# Tuning a minibinder against an McjB domain protein

A methionine on one of the target's helices marks this binding site, which continues past an isoleucine and several basic residues to loops bearing leucines and aspartates. The target is a microcin J25-processing protein McjB C-terminal domain-containing protein from Gammaproteobacteria.

Target sequence: MALEESMNSKIWLKNIDRISLCSASVDYKAKKAFKAVLNWIVKNNYRGGCHDTSAALHILLEEQGVKSSLCIGEVKIDEQSFFDHSWVTVDDLVLDASVCMPNIGGYAFPPVFASKDLLTLDVPQIYYGERSPVGFDSEAKFVSTASLSEYSTGHLDDPNKLWSLTKTLAKEAGVKVNAGKLKDQYGAVMQTCSLRLNPLTNNCNGSIYAALQLPAELGVS

Starting minibinder, 92 residues: SYERLARAITERLDEVMRRFGVSEDTIRDFKDALDRVLHVFRHEKGNFKSEKDFLEELQKHVQFLVQHVFRKYPRDLINDLLEAFREVIAEH

All structures and outcomes here were computed from models of the interface, and none was measured. Each trial mutated the incumbent, the best design up to that point, and was compared with it.

## Binder helices 2 and 3 across the site

The first trial changed binder phenylalanine 41 to alanine and glutamate 44 to aspartate. Both original residues lay on helix 2 against target Met7, and Glu44 also leaned on target Lys10 and formed a salt bridge with it. Given these mutations, the binder was predicted to bind far worse. No reliable pose emerged, so the new contacts were unknown. Shorter side chains may have left Met7 uncovered, though the two effects could not be separated.

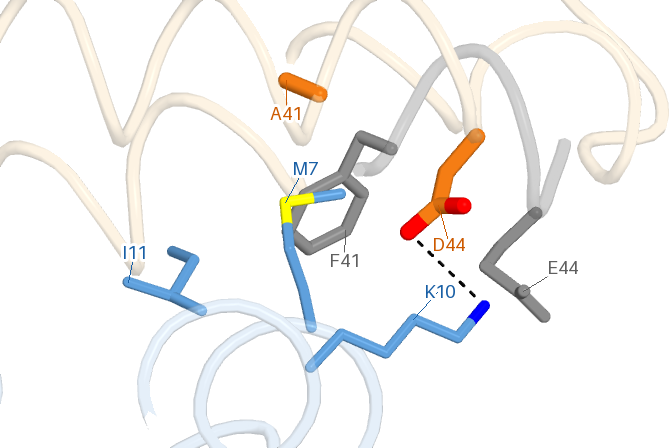
Glutamate 44 to aspartate and phenylalanine 41 to alanine near target Met7, Lys10 and Ile11, with old side chains gray, new ones orange and target residues blue. Dashes in these pictures mark polar contacts in a single prediction; the text goes by what most predictions agree on, which may be fewer bonds.

Trial 2 changed arginine 36 to methionine on helix 2 and phenylalanine 64 to valine on helix 3. Arg36 had hydrogen-bonded to target Asn15 and the Thr120 backbone while resting against Leu121 and the like-charged Arg18. Phe64 had covered target Pro110 and Leu119. Following these mutations, predicted binding was greatly reduced. The binder could not be placed with confidence, perhaps because it had given up both hydrogen bonds and aromatic surface.

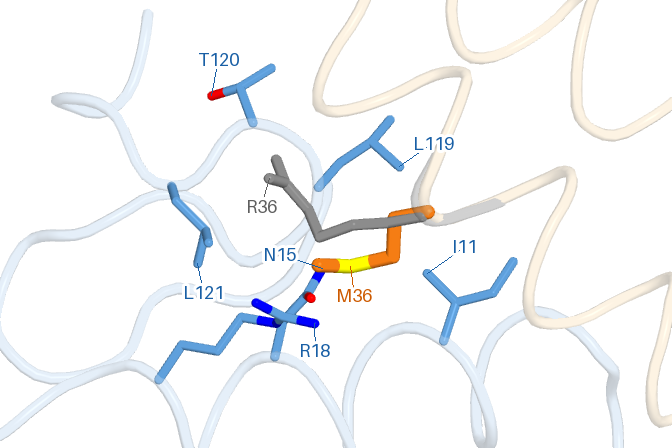
Arginine 36 to methionine, overlaid on the earlier pose, near target Asn15, Arg18, Thr120 and Leu121.

Trial 3 altered the same contacts, pairing arginine 36 to aspartate with phenylalanine 64 to valine. This variant was dropped, with far worse computed binding and an uncertain pose. An acid might have suited target Arg18, but any such benefit was apparently outweighed. Because both trials included Val64, neither showed whether Arg36 itself was needed.

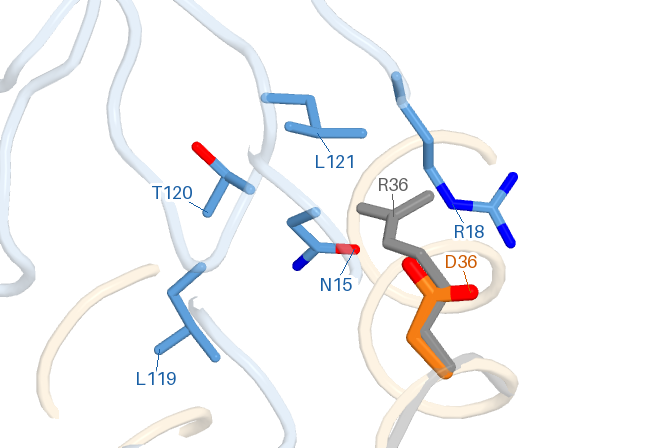
Arginine 36 to aspartate, overlaid on the earlier pose, near target Asn15, Arg18 and Leu121.

Trial 4 made one mutation, glutamate 44 to methionine, at the contact with target Met7 and Lys10. With methionine there, the binder was expected to bind far worse, and the model gave no dependable arrangement. Methionine offers a long hydrocarbon-like chain but no charge, so pairing with Lys10 probably mattered.

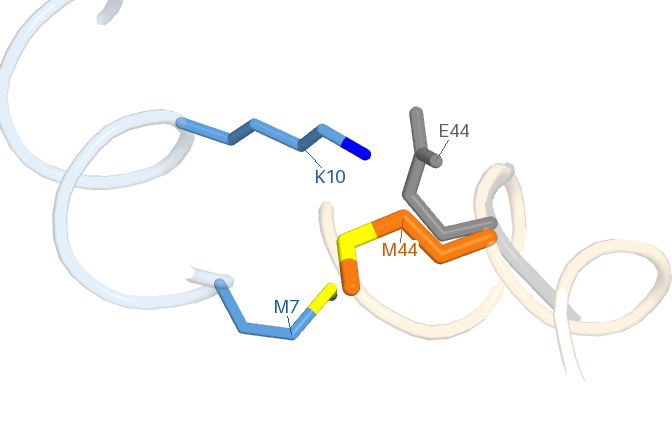
Glutamate 44 to methionine, overlaid on the earlier pose, beside target Met7 and Lys10.

In trial 5, the mutation was glutamine 67 to phenylalanine, at a helix 3 position that only grazed target Tyr107. After this change, modelled binding fell sharply, and the binder's placement became unreliable. So faint an original contact did not explain the loss.

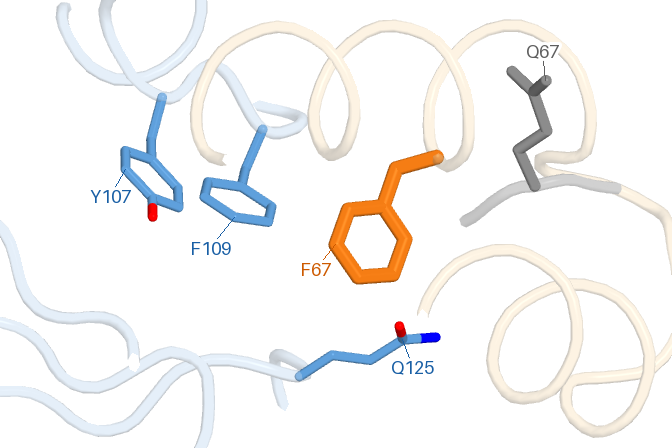
Glutamine 67 to phenylalanine near target Tyr107, Phe109 and Gln125.

Trial 6 changed the neighboring histidine 68 to alanine. His68 had sat against target Pro110 and Leu119, hydrogen-bonded to Asp117 and made a backbone hydrogen bond with Gln125. The alanine variant was discarded, as it was predicted to bind far worse. It had no trustworthy pose, and a methyl group presumably could replace neither the ring's packing nor its bond to Asp117.

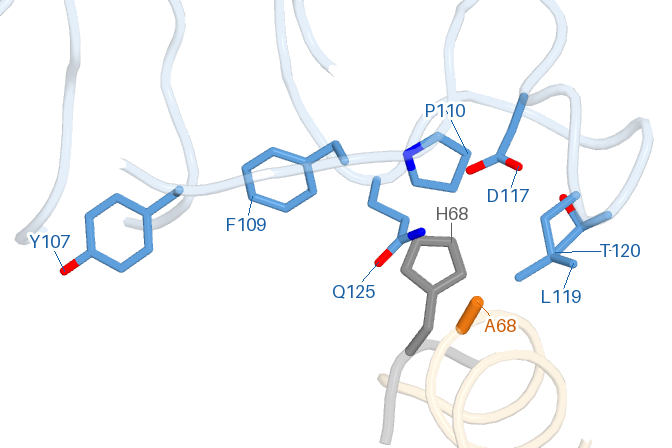
Histidine 68 to alanine among target Pro110, Asp117, Leu119 and Gln125.

## Along the target helix from Met7 to Lys14

Trial 7 combined glutamate 44 to aspartate with glutamate 57 to arginine. Binder Glu44 had contacted target Met7 and Lys10, whereas Glu57, on helix 3, merely brushed Met7. Given this pair, the binder was expected to bind far worse, and no credible complex emerged. Aspartate keeps the charge but is one carbon shorter, so reach may have mattered, although Arg57 could also have been responsible.

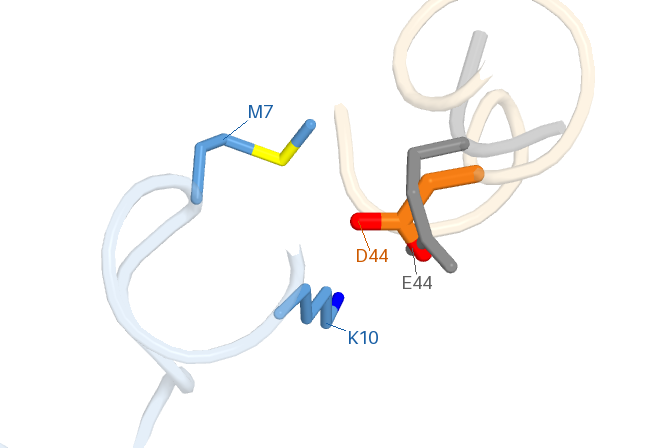
Glutamate 44 to aspartate, overlaid on the earlier pose, beside target Met7 and Lys10.

Trial 8 changed histidine 43 to glutamate, at a helix 2 position with no consistent target contact. Following this mutation, predicted binding was greatly enhanced, and the variant replaced the starting design as the incumbent. Glu43 formed a salt bridge with target Lys14, the likely source of the gain. A residue that touches nothing can still lie within reach of a complementary charge.

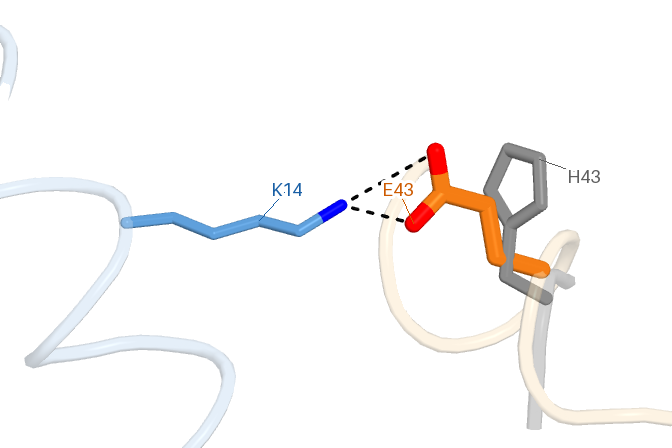
Histidine 43 to glutamate beside target Lys14.

With Glu43 carried forward, trial 9 changed glutamate 44 to glutamine, again at the residue that touched target Met7 and paired with Lys10. This variant was rejected, with far worse modelled binding. Gln44 still lay against both residues but made no salt bridge. Since glutamine is nearly the same size as glutamate, this pointed to charge, as the methionine result had.

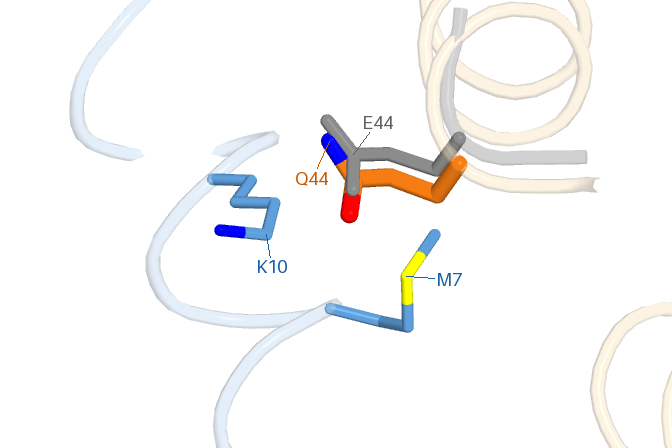
Glutamate 44 to glutamine beside target Met7 and Lys10.

Trial 10 changed histidine 61 to arginine on helix 3. In the incumbent, His61 hydrogen-bonded to target Asn8 and rested on Ile11. With arginine in its place, the binder was predicted to bind worse. Arg61 kept both contacts and added packing against Asn8, while binder Glu57 settled against target Met7. However, binder Arg71 lost its hydrogen bond to the target Ile77 backbone, so the longer side chain may have disturbed the fit elsewhere.

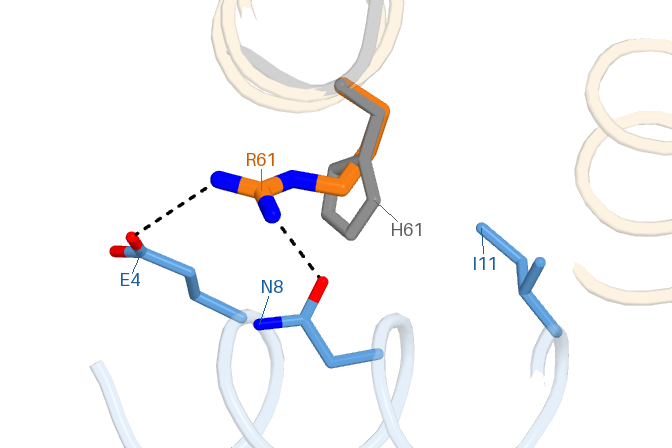
Histidine 61 to arginine near target Glu4, Asn8 and Ile11, with the old binder overlaid on the new pose.

Trial 11 changed glutamate 43 to arginine, replacing the partner of target Lys14. After this charge reversal, computed binding was much reduced, and the pose was left in doubt. Repulsion from the lysine was a plausible cause, consistent with the order at this position: glutamate ahead of both histidine and arginine.

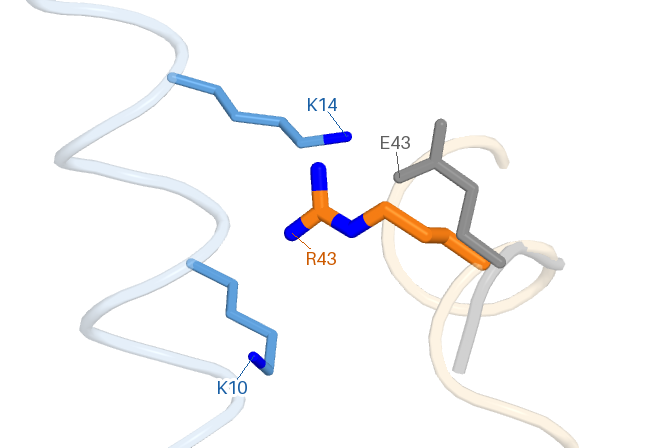
Glutamate 43 to arginine, overlaid on the earlier pose, near target Lys10 and Lys14.

## The target's Leu119 loop and nearby Ile11

Trial 12 changed aspartate 29 to arginine and histidine 39 to glutamate, both on helix 2. Asp29 had sat near the like-charged target Asp122, and His39 had only skimmed target Lys14. This variant was a keeper, predicted to bind better, and both mutations passed into the incumbent. Arg29 lay against Asp122 in a salt bridge, while Glu39 found no lasting partner. Relief of the repulsion at position 29 seemed the likelier cause, but neither mutation was tested alone.

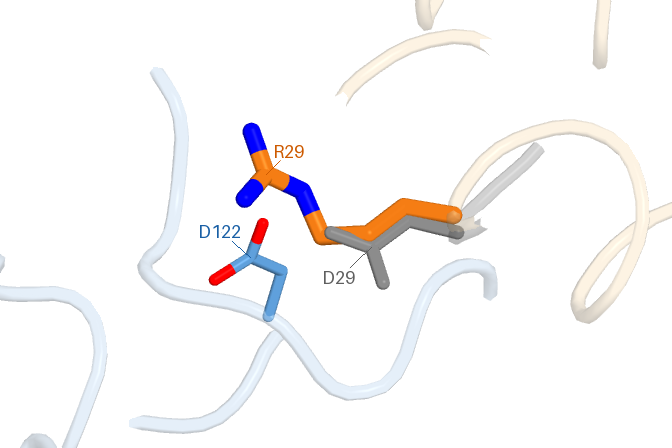
Aspartate 29 to arginine beside target Asp122.

Trial 13 paired alanine 33 to isoleucine with phenylalanine 41 to valine. Ala33, on helix 2, had scarcely reached target Leu119 and Thr120, and Phe41 had covered target Met7. Given both mutations, the binder was expected to bind far worse. Ile33 pressed against Leu119 and Thr120, but Val41 lost touch with the target and the binder shifted. Binder Phe64 gained contact with target Trp12, while binder Arg29 lost its packing on target Asp122 and binder Arg36 let go of target Thr120 and Leu121. Either the added bulk or the missing ring could have caused the shift.

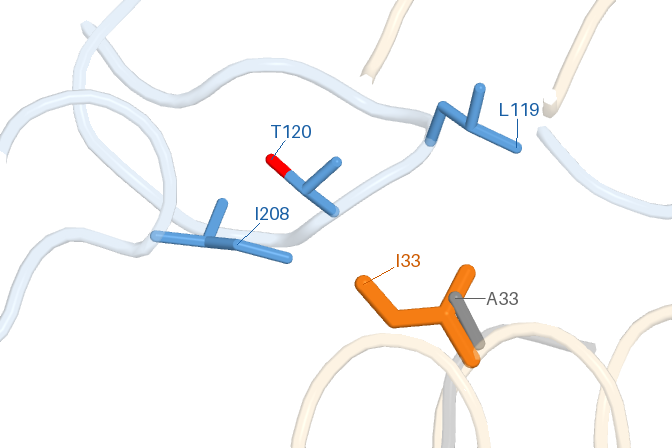
Alanine 33 to isoleucine near target Leu119, Thr120 and Ile208, with the old binder overlaid on the new pose.

Trial 14 changed histidine 61 to phenylalanine and arginine 71 to methionine. His61 had engaged target Asn8 and Ile11, while Arg71, in a binder loop, by then formed a salt bridge with target Asp78 and leaned on Gln125. Following these mutations, predicted binding was reduced. Phe61 touched target Asn8, Ile11 and Leu119, and Met71 touched target Phe109 and Gln125. The extra packing apparently did not repay the lost hydrogen bond and salt bridge.

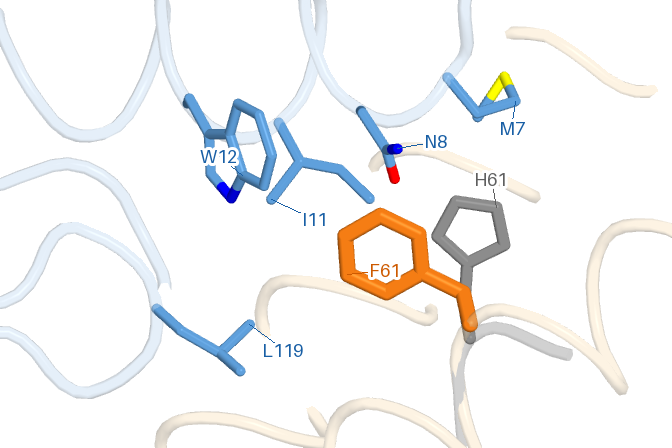
Histidine 61 to phenylalanine among target Asn8, Ile11, Trp12 and Leu119.

Trial 15 combined arginine 29 to asparagine with leucine 65 to isoleucine. Arg29 had paired with target Asp122, and Leu65, on helix 3, had met target Leu119. The variant brought no clear gain or loss in predicted binding, so the incumbent stayed. Asn29 hydrogen-bonded to the target Thr120 backbone, and Ile65 kept the Leu119 contact. Binder Arg36 gained a hydrogen bond to the target Leu119 backbone, while binder His61 and His68 lost packing against target Ile11 and Asp117, respectively. These exchanges may have cancelled out, suggesting that the Asp122 salt bridge was replaceable.

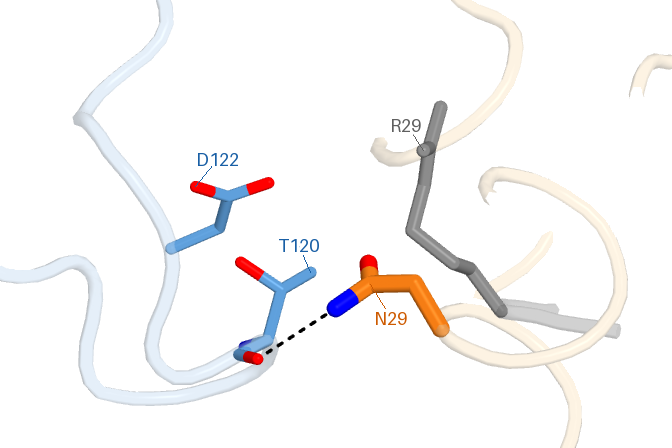
Arginine 29 to asparagine near target Thr120 and Asp122.

Trial 16 changed valine 37 to phenylalanine, where helix 2 rested on target Ile11. With this larger residue, the binder was predicted to bind far worse. Phe37 still touched Ile11, so the contacts alone did not explain the result, though the ring may have been too bulky.

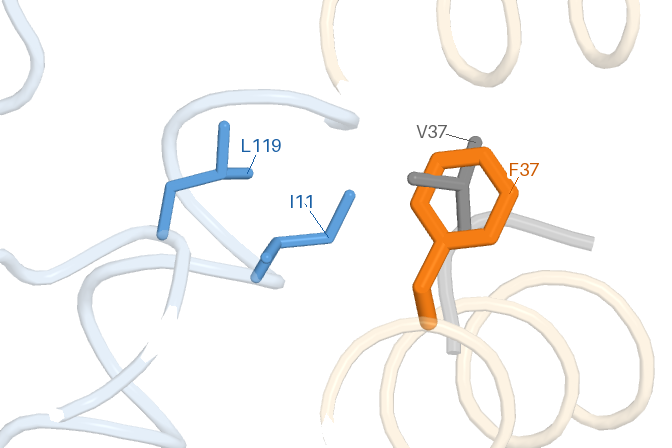
Valine 37 to phenylalanine near target Ile11 and Leu119.

## The whole interface

The best design overall came from trial 12 and carried aspartate 29 to arginine, histidine 39 to glutamate and histidine 43 to glutamate. Its interface was modelled with confidence, and it was predicted to bind far better than the start.

Final sequence: SYERLARAITERLDEVMRRFGVSEDTIRRFKDALDRVLEVFREEKGNFKSEKDFLEELQKHVQFLVQHVFRKYPRDLINDLLEAFREVIAEH

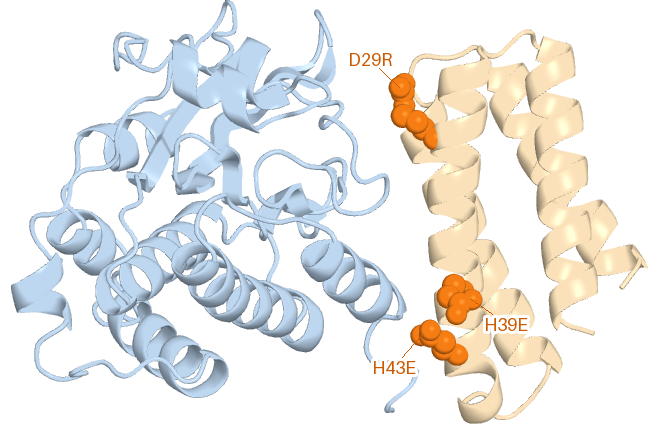
The final complex, with the target pale blue, the binder pale orange and side chains that differ from the start as orange spheres.

The predictions favored glutamates at binder positions 43 and 44, facing target Lys14 and Lys10. Single mutations supported both, although in the final model Glu44 showed only packing, without its salt bridge. They also favored histidine at 61 against target Asn8 and Ile11, histidine at 68 against target Asp117 and its neighbors, a compact valine at 37, and glutamine over phenylalanine at 67.

Paired mutations gave less certain support for binder Phe41 on target Met7, binder Phe64 on target Pro110 and Leu119, and arginines at 36 and 71. Opposite target Asp122, position 29 appeared to accept arginine or asparagine in place of an acid, and position 65 took leucine or isoleucine. The changes to avoid, by these predictions, were a positive charge at 43, a neutral residue at 44, arginine at 61, phenylalanine at 37 or 67, and trimming away the rings at 68 and probably at 41 and 64.